# Reshaping an antibody Fv against mouse RNA-binding protein 12B-A

Target sequence, from Rbm12b1: FYVHLKNLSLNTNKRDLRNLFRDTDLTNDQIKFVYKDERRTRYAFVMFKNQKDYNTALGLHKTVLQYRPVLIDPVSR

Starting Fv: VH: QVQLVQSGAEVKKPGASVKVSCKGSGYIFTDYYMHWVRQAPGQRLEWIGEINPYSGDTKYNQKFKGRVTLTVDISASTAYMELSSLRSEDTAVYYCARDEGYYDAFDIWGQGTLVTVSS VL: DVVMTQSPLSLPVTPGEPASISCRSSQSLVYSEGYTYLSWYLQKPGQSPQLLIYKVSNRDSGVPDRFSGSGSGTDFTLKISRVEAEDVGVYYCMQGTHWPYTFGQGTKVEIK

Backbone model:
Amino acid sequence: FYVHLKNLSLNTNKRDLRNLFRDTDLTNDQIKFVYKDERRTRYAFVMFKNQKDYNTALGLHKTVLQYRPVLIDPVSR
Amino acid sequence: QVQLVQSGAEVKKPGASVKVSCKGSGYIFTDYYMHWVRQAPGQRLEWIGEINPYSGDTKYNQKFKGRVTLTVDISASTAYMELSSLRSEDTAVYYCARDEGYYDAFDIWGQGTLVTVSS
Amino acid sequence: DVVMTQSPLSLPVTPGEPASISCRSSQSLVYSEGYTYLSWYLQKPGQSPQLLIYKVSNRDSGVPDRFSGSGSGTDFTLKISRVEAEDVGVYYCMQGTHWPYTFGQGTKVEIK
Repeated sequence: FYVHLKNLSLNTNKRDLRNLFRDTDLTNDQIKFVYKDERRTRYAFVMFKNQKDYNTALGLHKTVLQYRPVLIDPVSR
Repeated sequence: QVQLVQSGAEVKKPGASVKVSCKGSGYIFTDYYMHWVRQAPGQRLEWIGEINPYSGDTKYNQKFKGRVTLTVDISASTAYMELSSLRSEDTAVYYCARDEGYYDAFDIWGQGTLVTVSS
Repeated sequence: DVVMTQSPLSLPVTPGEPASISCRSSQSLVYSEGYTYLSWYLQKPGQSPQLLIYKVSNRDSGVPDRFSGSGSGTDFTLKISRVEAEDVGVYYCMQGTHWPYTFGQGTKVEIK
């Protein structure tokens, strides 16, 4: 179960995302920041191990993190 | 209001260095890449490089490698571009530009700094 | 480096009439996942460049809807549906897909 995070602050780290998703069982290995030519972007992918955590994460869509509303979209196939 | 304010015009001799400052205000300075772009008289805009103000990581146009250094002073919300070993063809207006980072486009520009290199 | 070629380089217009500016790249500007990092800027006389269009067709905040962008791959167009006096200046396309970022030569739009 994957979500696509968008509009992240360039300062956001994995600890910030674990705190955002504190109601889930999330570890650093489940978080992948997106880079363009080694340049940090405002995107990340997060894998959730179960449907409950995935649904919890989708429910946080537009939550403000570091002054930016985080966009949280399901990953389509 | 988001602004980038640059240091004043400079006149230099060949072989000298110049350091242009760019002070950002009205936004979180470390949350946006800062780019430098120049425009020589009658020529197109030319990208010089970028800096991530949070990490200090830089990327340079190869044309300027070894002559350009980008730095920041986070506490002053100020970016700097230093260009060394100046030549007459370095005469240009130098701009700082904020990268929105979501679109890879420059949404806010400084007013420009004229650097004149003359013998 | 990716070469960006604009056409025309000079575009005299009558106020109220449409204008169209072409930008071509020497390589595809499509990045992974299909995003195309092509942007348009206006440099009014005596001013710094200002962003008009990002990612081919998206207007920046506060840009009037008479400006529209289109294109794909290597061929891109900026259109002004009805030119106003305040639209005079030099228009540049820029690609942000490939390092280094590169600009077109500019298209000077002026009232005839």

The site centres on two target loops, Asn7 to Asn11 and the highly charged Tyr35 to Arg42, joined by Tyr43, Tyr67 and Arg68. At the start, acidic heavy-chain residues meet its lysine and arginines, while aromatic rings from both chains lie against it.

All structures and binding effects here come from computation rather than measurement. Numbering runs sequentially along each chain, not by an antibody scheme. Each variant is compared with the parent, the best design up to that point.

## Threonine in place of heavy-chain Ile28, glutamate in place of heavy-chain Asp104

This variant ranks slightly lower and is dropped. In the parent, the isoleucine rests on target Tyr67 and the aspartate forms salt bridges with target Lys36 and Arg39. A longer acid might fit less well, but the variant cannot be placed reliably, so the cause is uncertain.

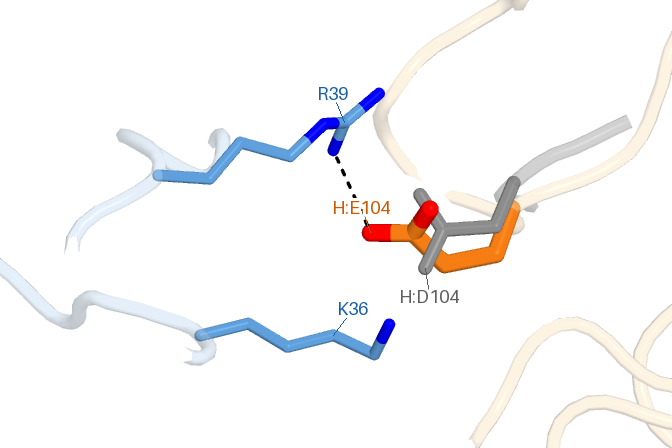
Glutamate (new, orange) in place of heavy-chain Asp104 (old, gray), with target Lys36 and Arg39 (blue). Dashes in these pictures mark polar contacts in a single prediction; the text goes by what most predictions agree on, which may be fewer bonds.

## Heavy-chain serine in place of Tyr54, tyrosine in place of Asp57, tryptophan in place of Tyr102

Predicted affinity increases, and all three swaps carry forward. The serine gives up most of the packing against target Asn11. The new tyrosine lies against target Glu38 and Arg39, where aspartate had no lasting contact, and the tryptophan adds target Arg42 and Leu71 to its position's partners. Broader aromatic packing may explain the gain, though no swap is isolated.

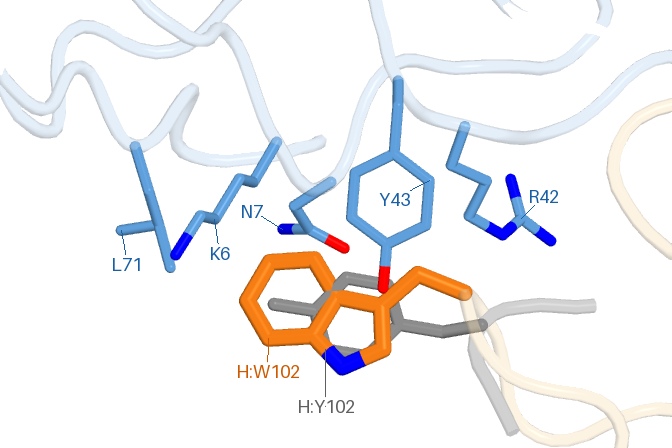
Tryptophan in place of heavy-chain Tyr102, with target Lys6, Asn7, Arg42, Tyr43 and Leu71.

## Light-chain tyrosine in place of Gly96, aspartate in place of Thr97, glutamine in place of Trp99

The combination ranks lower, so the parent stays. The first two positions keep their backbone hydrogen bonds to target Lys36, and the tyrosine adds a bond to target Arg39. Glutamine, however, loses tryptophan's hydrogen bond to target Asp37 and only grazes Arg39. Heavy-chain Asp104 also loses its salt bridge to that arginine, suggesting that the swaps disturb the surrounding charge network.

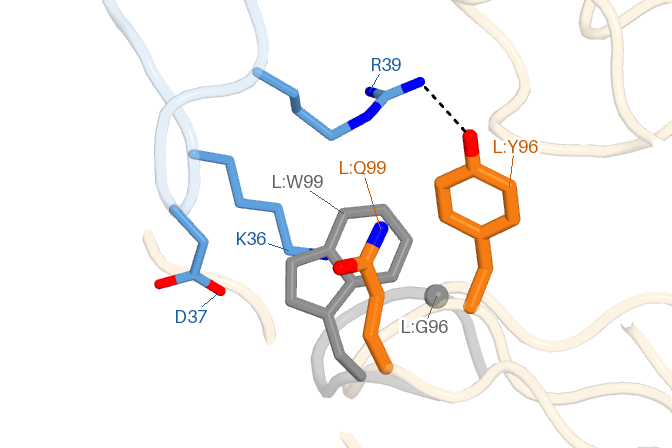
Light-chain tyrosine in place of Gly96 and glutamine in place of Trp99, with target Lys36, Asp37 and Arg39.

## Light-chain phenylalanine in place of Asp60, tyrosine in place of Trp99

Predicted affinity is essentially unchanged, and neither swap is kept. Tyrosine preserves packing on target Arg39 and rests against target Asp37 instead of hydrogen-bonding to it, so a smaller ring seems adequate here. Light-chain position 60 makes no steady contact either way.

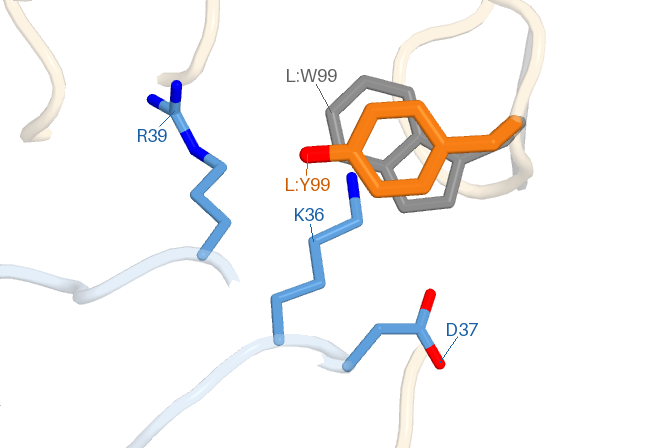
Tyrosine in place of light-chain Trp99, with target Lys36, Asp37 and Arg39.

## Tyrosine in place of heavy-chain Trp102, aspartate in place of light-chain Gly34

This pair ranks higher and becomes the parent. The restored tyrosine keeps all of tryptophan's partners except target Leu71, while the aspartate, like the glycine, has none. These contacts do not explain the gain; longer-range attraction to the basic site is one possibility.

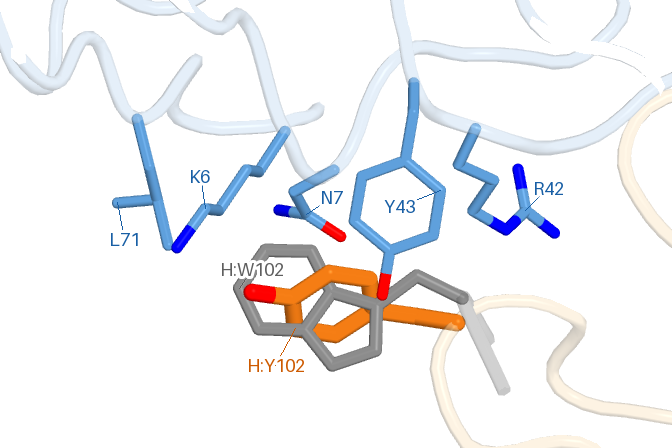
Tyrosine in place of heavy-chain Trp102, with target Lys6, Asn7, Arg42, Tyr43 and Leu71.

## Heavy-chain threonine in place of Ile28 and tryptophan in place of Tyr102; light-chain glycine in place of Asp34

Predicted affinity decreases, leaving the parent in place. Threonine only brushes target Tyr67, and tryptophan reaches target Leu71 but loses Arg42 and Tyr43. Because the variant also reverses both swaps just adopted, the threonine cannot be singled out.

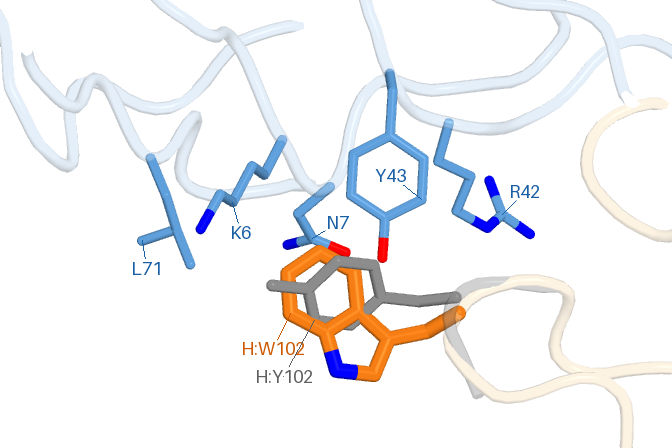
Tryptophan in place of heavy-chain Tyr102, with target Lys6, Asn7, Arg42, Tyr43 and Leu71.

## Heavy-chain tryptophan in place of Tyr102; light-chain asparagines in place of Tyr35 and Ser39, arginine in place of His98

The ranking holds level, and nothing carries forward. This time tryptophan retains the tyrosine's packing and hydrogen-bonds to target Asn7. Light-chain Asn35 loses the old ring's contact with target Tyr43, and the other two positions have no stable partners. Gains and losses may cancel.

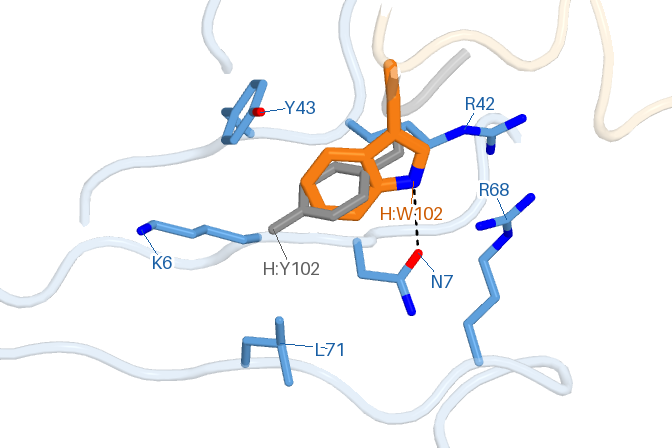
Tryptophan in place of heavy-chain Tyr102, with target residues including Asn7, Arg42, Tyr43 and Arg68.

## Arginine in place of heavy-chain Lys59

Alone, this swap leaves predicted affinity about the same and is not kept. Arginine makes a salt bridge to target Asp37 that the parent's lysine lacks. Elsewhere some contacts form while packing on target Arg39 and Tyr43 thins, a reminder that a new salt bridge need not bring a net gain.

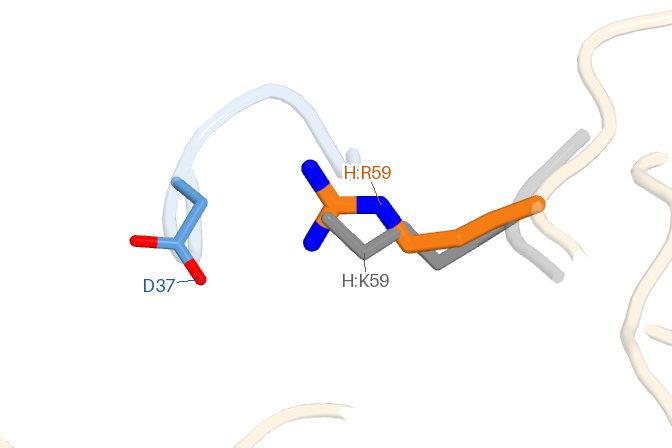
Arginine in place of heavy-chain Lys59, with target Asp37.

## Heavy-chain arginine in place of Lys59; light-chain phenylalanine in place of Asp60, tyrosine in place of Trp99

Together these rank lower and are discarded. The arginine now merely skims target Asp37 and Glu38. Tyrosine hydrogen-bonds to target Arg39 but loses tryptophan's packing there and its bond to Asp37. Poorer engagement of that aspartate may be why previously tolerated swaps cost something here.

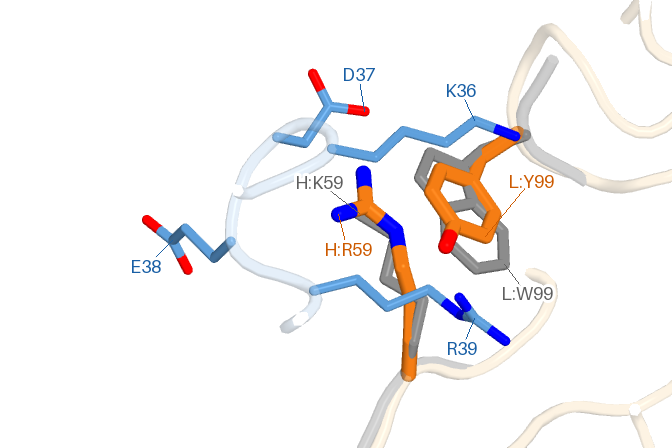
Tyrosine in place of light-chain Trp99 and arginine in place of heavy-chain Lys59, with target Lys36 through Arg39.

## Heavy-chain arginine in place of Lys59; light-chain glycine in place of Lys55, phenylalanine in place of Asp60

A slight increase in predicted affinity makes this the parent. The arginine pairs with target Asp37, though close to the like charge of target Arg39. Neither light-chain position touches the target steadily, before or after. Hydrogen bonds appear elsewhere to target Asn7, Asp37 and Tyr43, while heavy-chain Glu100 lets go of target Arg42 and Arg68. Removing a lysine could suit a basic site, but its share is unknown.

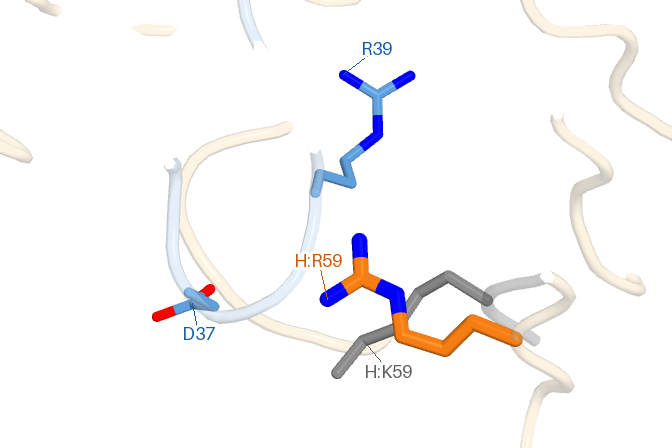
Arginine in place of heavy-chain Lys59, with target Asp37 and Arg39.

## Heavy-chain tyrosine in place of Ile28, lysine in place of Arg59; light-chain asparagine in place of Ser39

The variant roughly ties with the parent, which stays. Tyrosine leans on target Tyr67 as isoleucine did, suggesting that either hydrophobic surface serves. Lysine forfeits the salt bridge to target Asp37, but light-chain Trp99 regains a hydrogen bond there. The asparagine finds no partner.

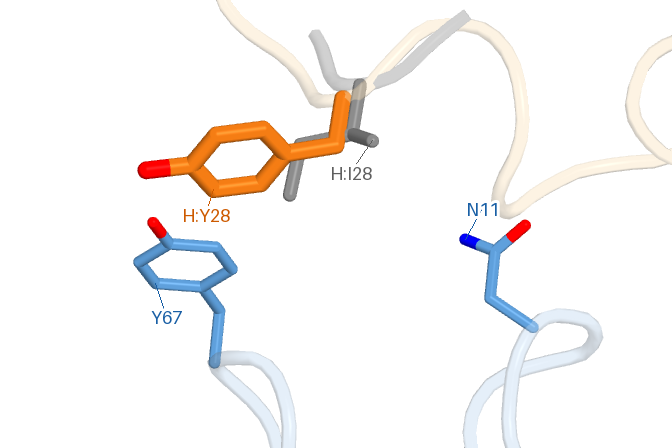
Tyrosine in place of heavy-chain Ile28, with target Asn11 and Tyr67.

## Tryptophan in place of heavy-chain Tyr57

Predicted affinity hardly moves, so tyrosine remains. Both rings lie against target Glu38 and Arg39, whose side-chain carbons offer packing surface despite their charged tips. The larger ring gains no further partner.

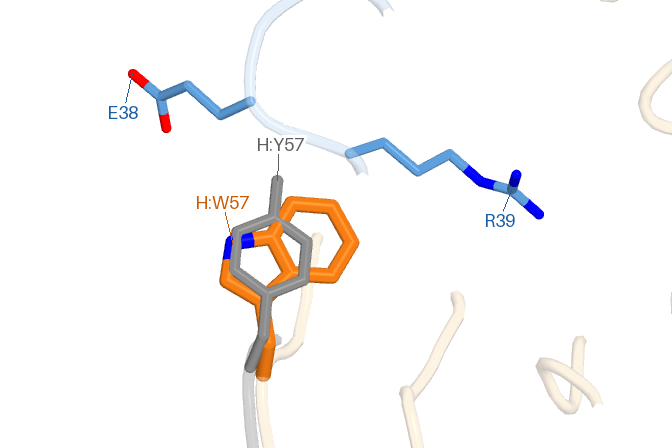
Tryptophan in place of heavy-chain Tyr57, with target Glu38 and Arg39.

## Glutamate in place of heavy-chain Ile28, tyrosine in place of light-chain Trp99

These swaps rank about even with the parent and are set aside. Glutamate abandons target Tyr67, which suggests that this packing is dispensable. Tyrosine lightly touches target Asp37 and Arg39, replacing a tryptophan that has no steady contact in this parent.

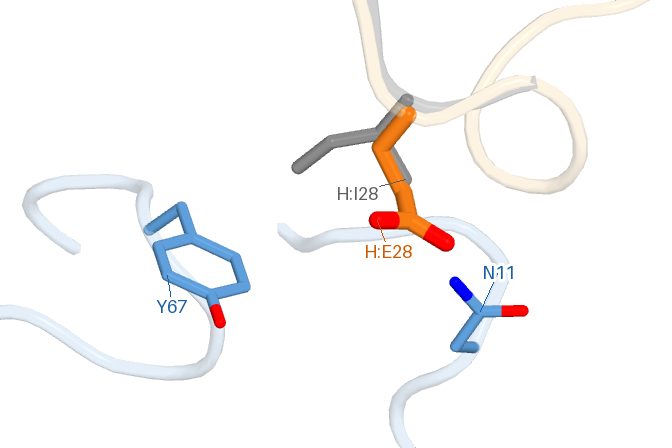
Glutamate in place of heavy-chain Ile28, with target Asn11 and Tyr67.

## Heavy-chain isoleucine in place of Asp31, aspartate in place of Tyr33; light-chain methionine in place of Tyr35

Predicted affinity decreases sharply, and the parent stands. In the parent, heavy-chain Asp31 hydrogen-bonds to target Ser9 and Leu10 and pairs with target Arg42 and Arg68, work that isoleucine's side chain cannot do. Heavy-chain Tyr33 covers target Leu10 and Arg39, and light-chain Tyr35 engages target Tyr43. Losing these interactions plausibly explains the fall, but the variant has no reliable modelled pose and the three effects cannot be separated.

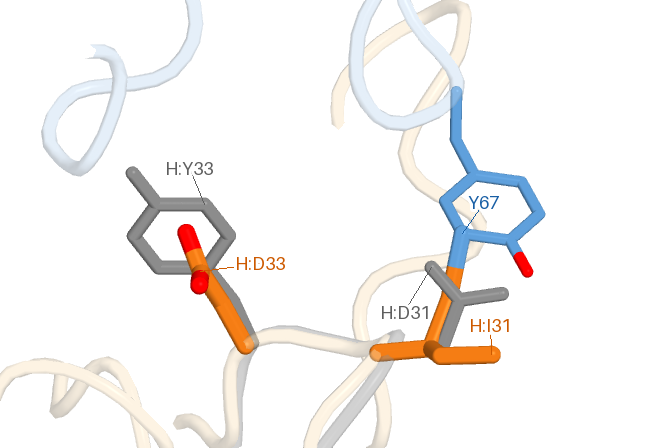
Heavy-chain isoleucine in place of Asp31 and aspartate in place of Tyr33, with target Tyr67 and the old binder overlaid on the new pose.

## Lysine in place of heavy-chain Arg59

Reversing this one swap leaves the ranking much the same, and arginine is retained. The salt bridge to target Asp37 disappears, again suggesting that it contributes little overall.

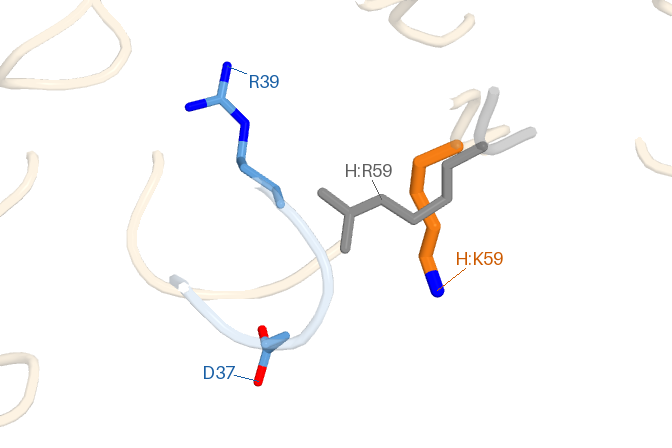
Lysine in place of heavy-chain Arg59, with target Asp37 and Arg39.

## The resulting design

The best design overall: VH: QVQLVQSGAEVKKPGASVKVSCKGSGYIFTDYYMHWVRQAPGQRLEWIGEINPSSGYTRYNQKFKGRVTLTVDISASTAYMELSSLRSEDTAVYYCARDEGYYDAFDIWGQGTLVTVSS VL: DVVMTQSPLSLPVTPGEPASISCRSSQSLVYSEDYTYLSWYLQKPGQSPQLLIYGVSNRFSGVPDRFSGSGSGTDFTLKISRVEAEDVGVYYCMQGTHWPYTFGQGTKVEIK

It differs from the start by heavy-chain Ser54, Tyr57 and Arg59 and light-chain Asp34, Gly55 and Phe60. It ranks far higher than the starting Fv, with moderate confidence in its predicted interface.

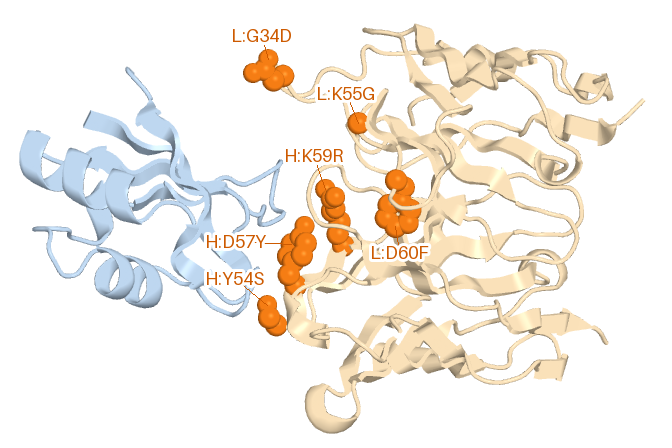
The final complex, with the target pale blue, the binder pale orange and side chains that differ from the start as orange spheres.

## What this target wants from a binder

The predictions favor acids facing the target's basic residues: heavy-chain Asp31 at target Arg42 and Arg68, and heavy-chain Glu50, Asp99 and Asp104 around target Arg39, the last also reaching target Lys36. This rests mainly on modelled contacts, since none was swapped alone.

They also favor aromatic rings around those charges: heavy-chain Tyr33 and Tyr57 against target Arg39, heavy-chain Tyr102 against target Asn7, Arg42 and Tyr43, and light-chain Tyr31 and Tyr37 against target Lys36. Tryptophan shows no consistent advantage over tyrosine at heavy-chain 57 or 102. Heavy-chain 59 accepts lysine or arginine, and heavy-chain 28 tolerates some variety, although both threonine variants rank lower.

The predictions argue most strongly against replacing heavy-chain Asp31 and Tyr33 together with light-chain Tyr35. They also disfavor the combined swaps at light-chain 96, 97 and 99, beside the target's charged loop, where even an aromatic replacement needs checking in each new combination.